Engineer: An arginine sits in a loop just ahead of a largely hydrophobic strand on our target, the aspartate carbamoyltransferase regulatory chain from Methanococcoides burtonii. A 63-residue minibinder lies against that site.

The target sequence is: MSSDDQHIREIRVHPIENGTVIDHINAGQALNVLKILNIPTSSSRVVSVLINAPSVHGRKDVVKIEGRELNVEEVDKIALIAPNATINIIRDFEVSDKDIVHIHSQIEGVVRCINPNCISNSNEPVTSKFAVSSNGQRTILRCSYCERIISDDIGEHLL

The starting binder is: GYYLAELFILKTKDKDYFVAVFKKKGEDEPVIVILIIPSDLVKDGDEDKIYIEPDDDLINNLN

Structure prediction before any mutation:
């Protein structure tokens, strides 16, 4: 053994022993996924992000999180910005569960309305509410109070 | 294929960030790999030899 072997190391994106792989994130959304997960502040292990990788249907982002599984609220937020994402739970270097994200028909307290005159943006304690729909590859939010539409920039309005 | 065009390293008290930019001739937009590693997992002296190599399986892995 030589000292050169101990000083020469590679850092790779590698398989994880336990954790989560969020695959097929719409290209451009990985940083919003990190924001939803409060990464890097919340991370205690390695997080790997692949941005703008080639995919069968264009481009994708991927987030790999060692040592962490997601809760329902996190998954619901990710579904809004990455509706085609798959969430793979890894245990002992193998996919234990594979969840296609589920989009709820209504969300509350997740997105801020873009209408500054909306009652949910007032000084009153009114929780935001949106009806959620899809037109194929795209999530559309309609405010339940003022009917303003959010579609292209949902991640910018996450609470 | 893809070649490493840039590598940025940001070291903080609790997290080290490695940002690798991969480009391919004839394409306008890069592929970016970001590693966020707890600083106590990056051993002293390893920074001198740390590099992120393009891995065709990683970049071209469609699963």
């Amino acid at each position: 053994m030589s000292s050169d072997d101990q000083h020469i190391r590679e850092i790779r994106v590698h398989p994880i022993e336990n954790g989560t792989v969020i695959d097929h994130i719409n290209a451009g959304q990985a940083l919003n996924v990190l924001k939803i997960l409060n990464i890097p502040t919340s991370s205690s292990r390695v997080v790997s992000v692949l941005i703008n990788a080639p995919s069968v249907h264009g481009r994708k982002d991927v987030v790999k999180i060692e040592g962490r599984e997601l809760n329902v609220e996190e998954v619901d937020k990710i579904a809004l910005i990455a509706p085609n994402a798959t969430i793979n739970i890894i245990r002992d270097f193998e996919v234990s569960d594979k969840d296609i994200v589920h989009i709820h028909s209504q969300i509350e307290g997740v997105v801020r309305c873009i209408n500054p005159n909306c009652i949910s943006n007032s000084n009153e304690p009114v929780t935001s509410k949106f009806a959620v729909s899809s037109n194929g590859q795209r999530t559309i939010l309609r405010c339940s109070y003022c009917e303003r539409i959010i579609s292209d920039d949902i991640g910018e309005h996450l609470l | 294929g893809y070649y490493l065009a840039e590598l940025f390293i940001l070291k903080t008290k609790d997290k080290d960030y490695f940002v690798a930019v991969f480009k391919k001739k004839g394409e306008d937009e890069p592929v970016i790999v970001i590693l966020i590693i707890p600083s106590d997992l990056v051993k002293d002296g390893d920074e001198d030899k740390i590099y992120i190599e393009p891995d065709d399986d990683l970049i071209n892995n469609l699963n």

How do they meet?

Analyst: Every structure and outcome here comes from computation rather than measurement. The binder's third strand pairs with the target's strand, with backbone hydrogen bonds from binder Ile32, Ile34 and Ile36 to target Ile51, Val49 and Val47. At the strand's end, binder Pro38 rests against that arginine, Arg45.

Engineer: Each variant is compared with the parent sequence, the best design so far. What does V33I do? Binder Val33, in the third strand, only grazes target Val13, Val49 and Leu50.

Analyst: Predicted binding is about the same, so the substitution is not kept. Isoleucine reaches target Leu50, but binder Lys15 loses its hold on target Ser43, which may offset that packing.

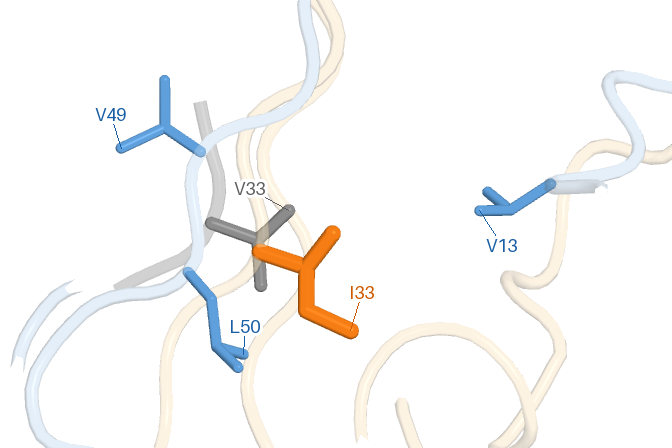
V33I beside target Val13, Val49 and Leu50, with the old side chain gray, the new one orange and target residues blue. Only one of the repeated predictions is pictured each time, with dashes for its possible hydrogen bonds; the discussion ignores those that don't recur across predictions.

Engineer: And I50K? Binder Ile50, in the first helix, leans on target Ile11.

Analyst: The modelled interaction holds level, and the parent stays. The pose shifts and lysine finds no lasting partner, suggesting that this hydrophobic contact is dispensable.

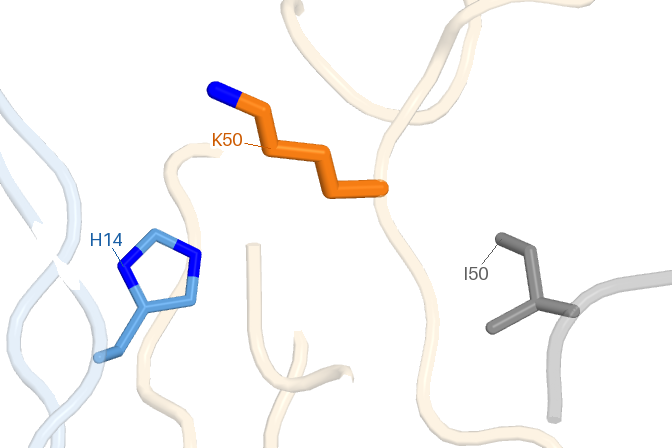
I50K near target His14, with the old binder laid onto the new pose.

Engineer: What about N63E? The binder's terminal Asn63 brushes target Asp23 and Lys60.

Analyst: It makes little difference to predicted binding and is set aside. Glutamate makes no consistent contact, and there is probably little to lose here in this parent.

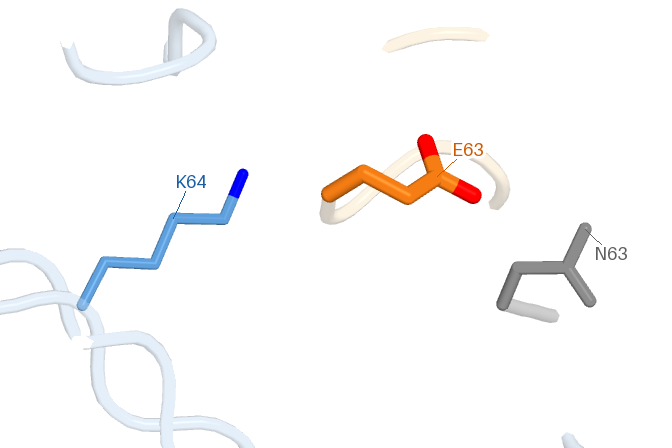
N63E near target Lys64, with the old binder laid onto the new pose.

Engineer: How do Y17D and I32D fare together? Binder Tyr17, in the second strand, touches target Pro40, while Ile32 meets target Ile51 through both backbone and side chain.

Analyst: The modelled interaction gets much weaker, and both are rejected. The binder can no longer be placed reliably. Putting carboxylates against nonpolar surfaces is probably costly, though neither substitution can be blamed individually.

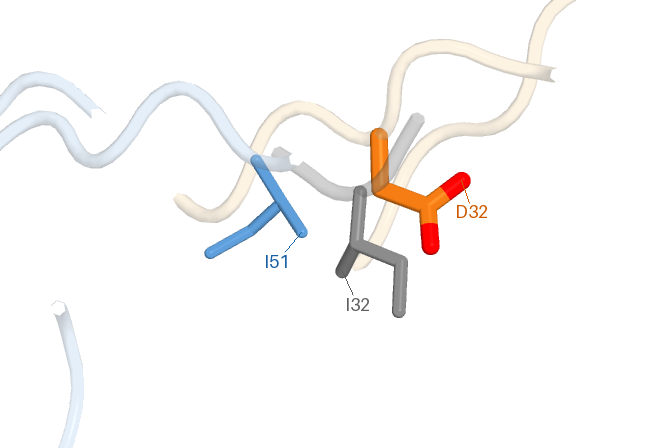
I32D beside target Ile51.

Engineer: What happens with Y2F and L58D? Binder Tyr2, in the first strand, touches target Pro54 and hydrogen-bonds to Arg59. Binder Leu58, in the second helix, sits against target Val13.

Analyst: Predicted binding barely moves, so the parent stands. Phenylalanine keeps the Pro54 contact but lacks the hydroxyl for the hydrogen bond. Aspartate trades Val13 for a salt bridge with target Lys64, so gains and losses may cancel.

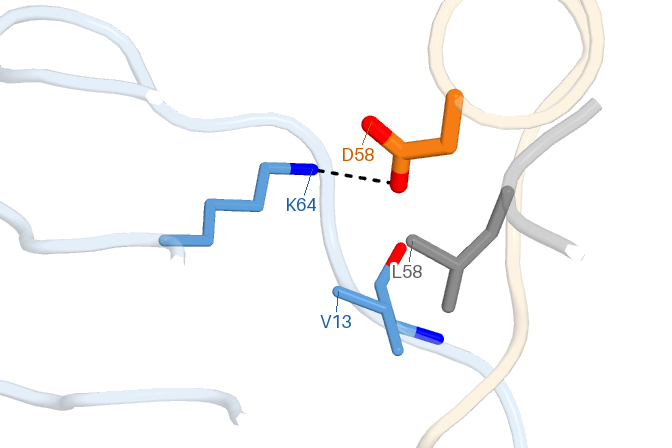
L58D with target Val13 and Lys64, the old binder laid onto the new pose.

Engineer: And P38Q, replacing the binder proline against target Arg45?

Analyst: That is predicted to diminish binding sharply, and proline stays. No dependable pose emerges. Proline's ring restricts the backbone, so it may shape the strand's end while offering a compact packing surface.

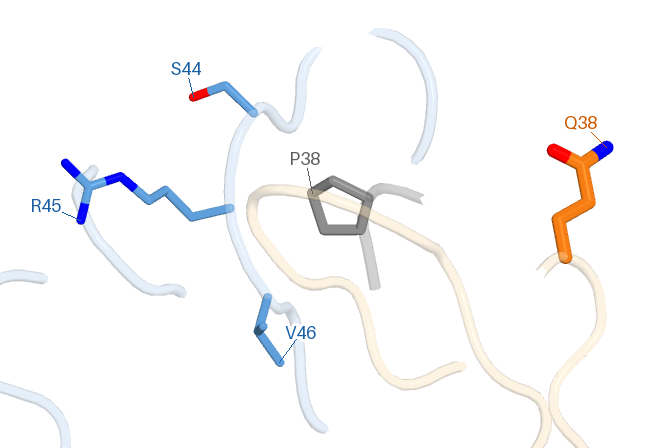
P38Q laid onto the earlier design's pose, with target Ser44, Arg45 and Val46.

Engineer: What does I32V do, at the binder strand position paired with target Ile51?

Analyst: The modelled interaction is essentially unchanged, and the parent keeps isoleucine. Valine preserves both the backbone bond and the packing, so a smaller beta-branched side chain seems sufficient.

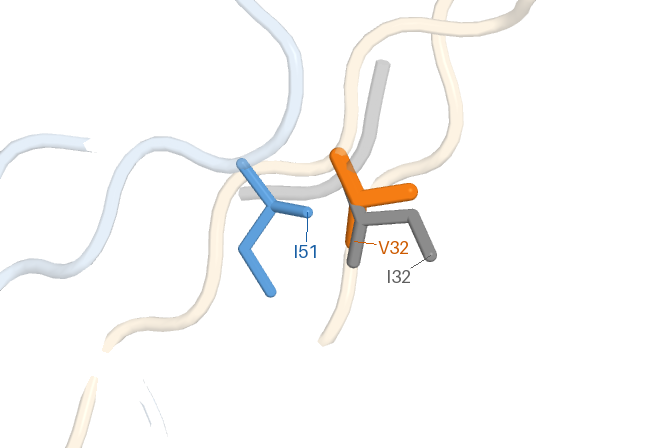
I32V beside target Ile51.

Engineer: How about E29H? Glu29, in a binder loop, hydrogen-bonds to target Asn52.

Analyst: No real change in binding is predicted, and it is not carried forward. Histidine only skims Asn52, which suggests that the original bond contributes little.

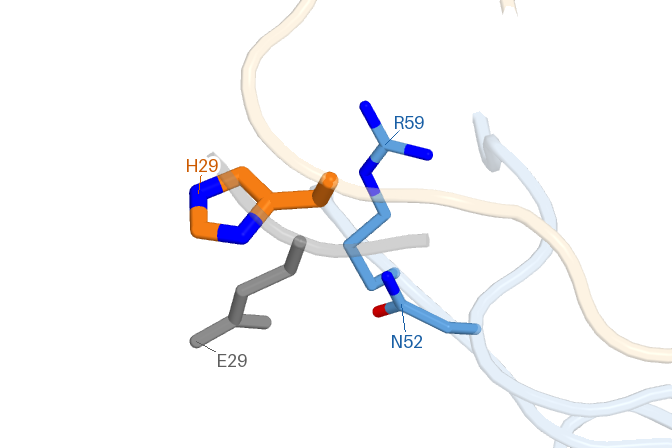
E29H with target Asn52 and Arg59.

Engineer: And I37L? Binder Ile37, in the third strand, lies against target Val46.

Analyst: The modelled interaction gets far weaker, so isoleucine remains. Leucine still touches Val46 and adds target Ile11, while binder Lys15 and Ile32 lose their packing on target Ser43 and Ile51. Those contacts hardly explain so large a drop. Isoleucine's beta branching may support the strand better.

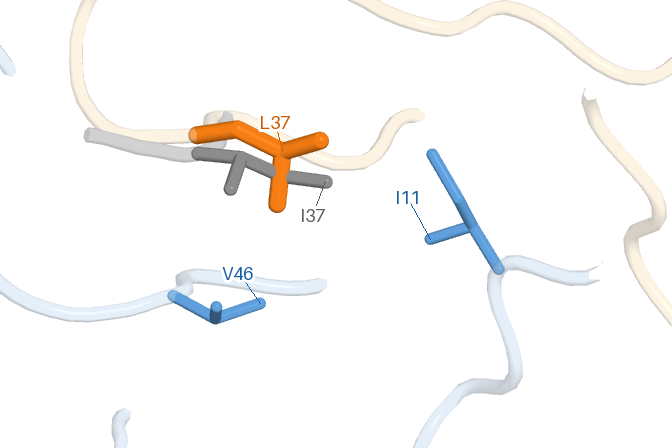
I37L with target Ile11 and Val46.

Engineer: What about L58D with L62I? Binder Leu58 touches target Val13, and Leu62, in the binder's tail, just reaches target Lys60.

Analyst: The pair is predicted to boost binding, and both enter the parent sequence. Ile62 settles against target Val21, Asp23 and Asn88, while binder Asn63 now touches target Pro15 and hydrogen-bonds to the backbone of Ile16. Asp58 has no stable contact in this comparison. A better seated tail is a plausible reason, but no variant isolates either substitution.

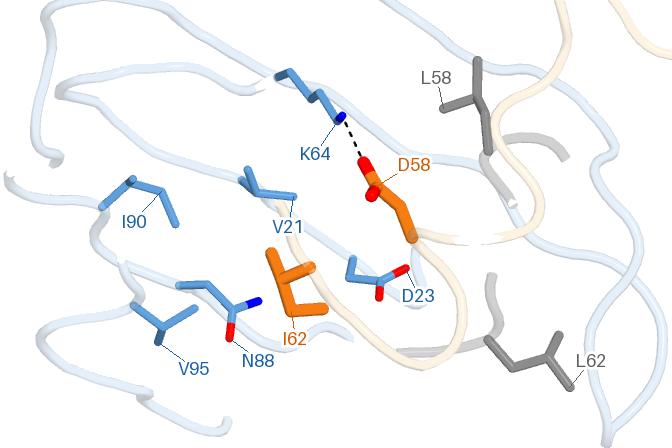
L62I and L58D with target Val21, Asp23, Lys64, Asn88, Ile90 and Val95, the old binder laid onto the new pose.

Engineer: What does L35N do? Binder Leu35, midway along the third strand, rests on target Ser48.

Analyst: The modelled interaction gets stronger, and Asn35 joins the parent sequence. Its amide hydrogen-bonds to Ser48, probably suiting that small polar residue better than leucine does. The pose also shifts: binder Leu10 meets target Pro40, and binder Tyr17 bonds to the backbone of target Pro40 and Ser43. Binder Lys15, Glu27 and Pro30 give up polar contacts, so the gain may reflect the whole rearrangement.

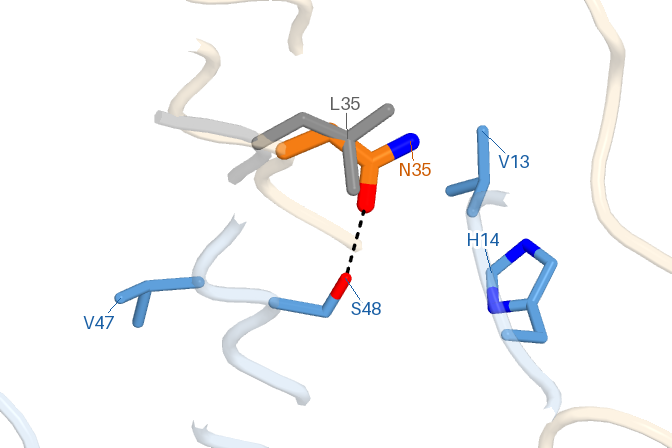
L35N with target Val13, His14, Val47 and Ser48.

Engineer: And L10R with L41F? Binder Leu10, in the first strand, touches target Pro40, and Leu41, in a binder loop, touches target Arg45.

Analyst: Together they are predicted to diminish binding greatly, and neither is kept. The binder's placement becomes uncertain. A charge beside Pro40 or a bulky ring beside Arg45 could be responsible.

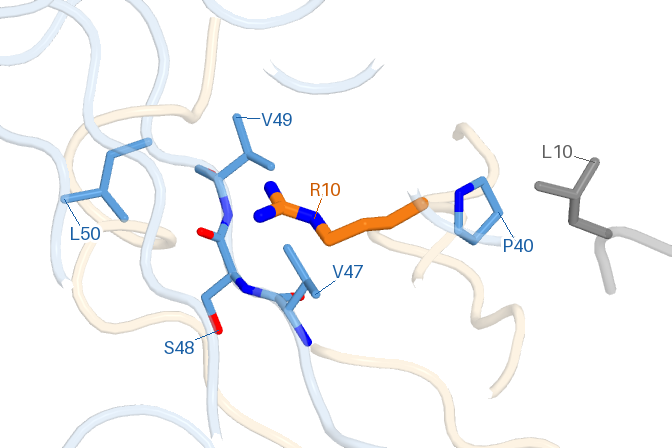
L10R laid onto the earlier design's pose, with target Pro40, Val47, Ser48, Val49 and Leu50.

Engineer: How do P38N and D40H fare? Binder Pro38 now lies against target Ser44 and Arg45, while Asp40, in the following binder loop, has no regular partner.

Analyst: The modelled interaction gets much weaker, with no trustworthy pose, and the parent stays. Losing proline is the likely cause, given P38Q, although His40 may contribute.

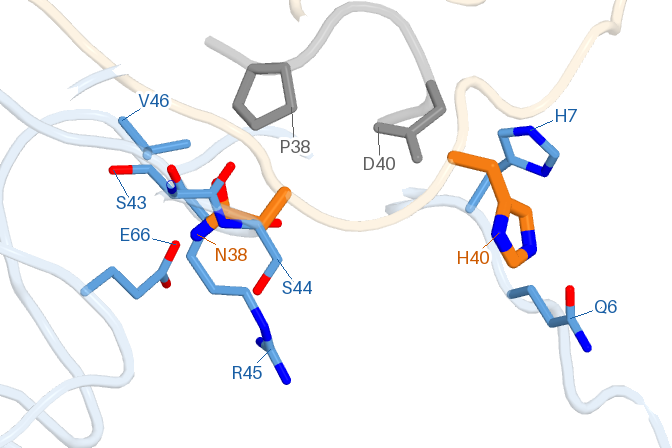
P38N and D40H laid onto the earlier design's pose, with target residues including His7, Ser44, Arg45 and Val46.

Engineer: What about G26V? Gly26 sits in a binder loop without sustained target contact.

Analyst: It is predicted to diminish binding, so glycine is retained. Valine does not engage the target either, yet binder Ile62 swaps target Val21 for Val95, and binder Asn63 loses its packing on target Pro15 and its bond to Ile16. Glycine may allow a loop shape that valine resists, with indirect effects on the fit.

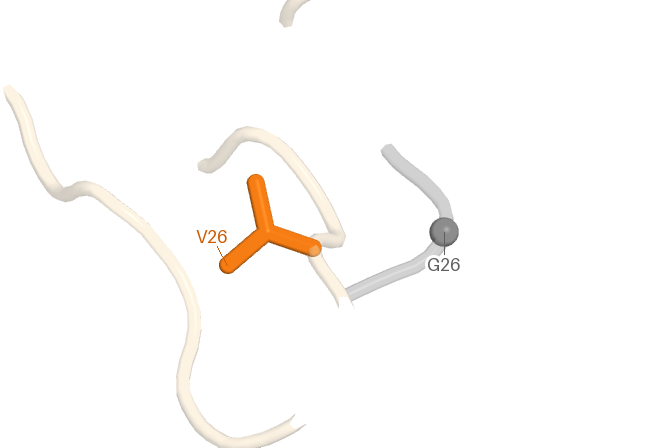
G26V with the old binder laid onto the new pose and no target residue close enough to draw.

Engineer: And I34L with K49H? Binder Ile34 makes a backbone bond to target Val49, and Lys49, in the binder's first helix, lies against target Ile11.

Analyst: This variant's modelled interaction is weaker, and it is dropped. Leucine keeps the backbone bond and adds packing against target Val49 and Ile51, while histidine leaves Ile11 and scarcely reaches target Glu10. That loss, or leucine's lower strand preference, might outweigh the added packing.

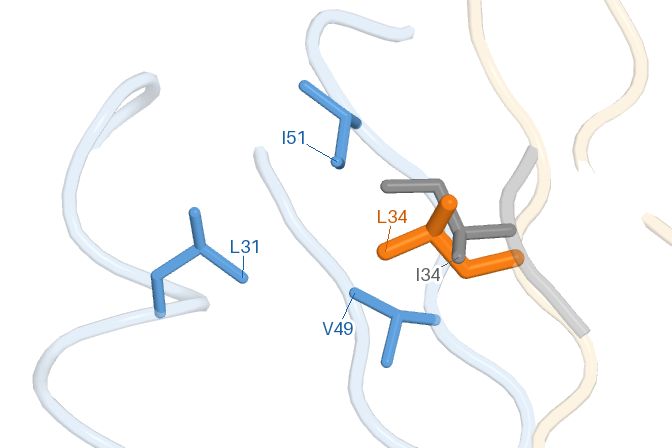
I34L with target Leu31, Val49 and Ile51.

Engineer: What happens with I32M and I62F? Binder Ile32 pairs with the backbone of target Ile51, and binder Ile62 nestles against target Val21 and Asn88.

Analyst: The combination is predicted to diminish binding, leaving the parent in place. Methionine keeps the backbone bond and packs against Ile51. Phenylalanine retains Val21 but loses Asn88, and binder Asn63 loses a bond to the backbone of target Phe93. The ring may unseat the tail, though losing beta branching at position 32 could also matter.

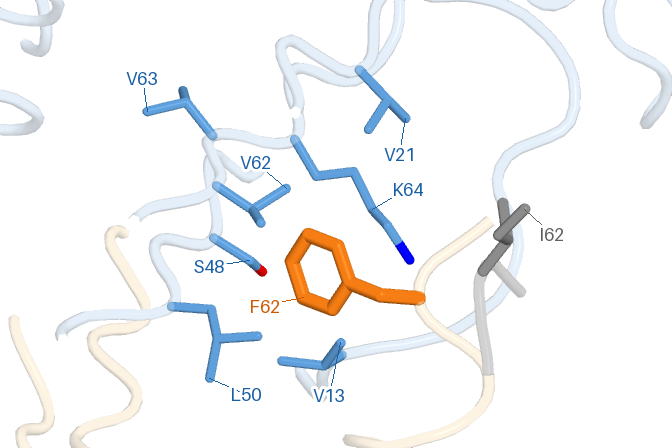
I62F with target residues including Val13, Val21, Leu50 and Lys64, the old binder laid onto the new pose.

Engineer: Which design is best overall?

Analyst: The one carrying L35N, L58D and L62I. Its modelled interaction is far stronger than the starting binder's, and its interface is predicted with confidence.

Its sequence is: GYYLAELFILKTKDKDYFVAVFKKKGEDEPVIVINIIPSDLVKDGDEDKIYIEPDDDDINNIN

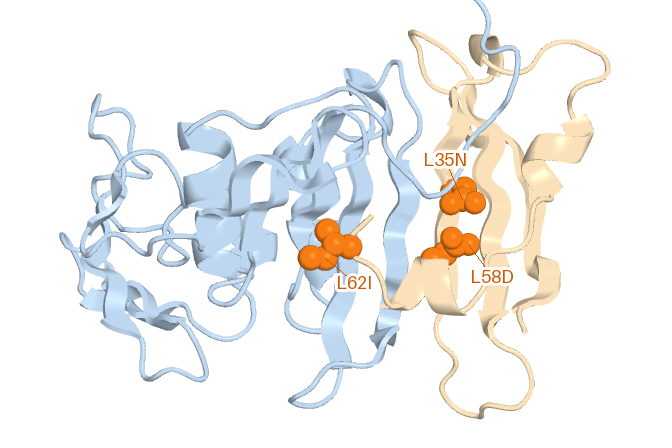
The final complex, with the target pale blue, the binder pale orange and the side chains that differ from the start as orange spheres.

Engineer: So what does this target want from a binder?

Analyst: The predictions favor a strand whose positions 32, 34 and 36 pair with target Ile51, Val49 and Val47. Beta-branched hydrophobic side chains appear to suit it, with valine tolerated at 32 and isoleucine preferred to leucine at 37. They also favor asparagine at 35 facing target Ser48, and proline at 38 against target Arg45.

Around that strand, the best model has binder Leu10 and Tyr17 on target Pro40, binder Leu41 on Arg45 and binder Lys49 on target Ile11. Ile62, introduced alongside Asp58, seats against target Val21 and Asn88, while binder Asn63 bonds to the target backbone.

The predictions argue against replacing binder Pro38 or putting valine in place of Gly26. Less certainly, since those substitutions come in pairs, they discourage charges at binder positions 10, 17 and 32, aromatic rings at 41 and 62, and combining Leu34 with His49.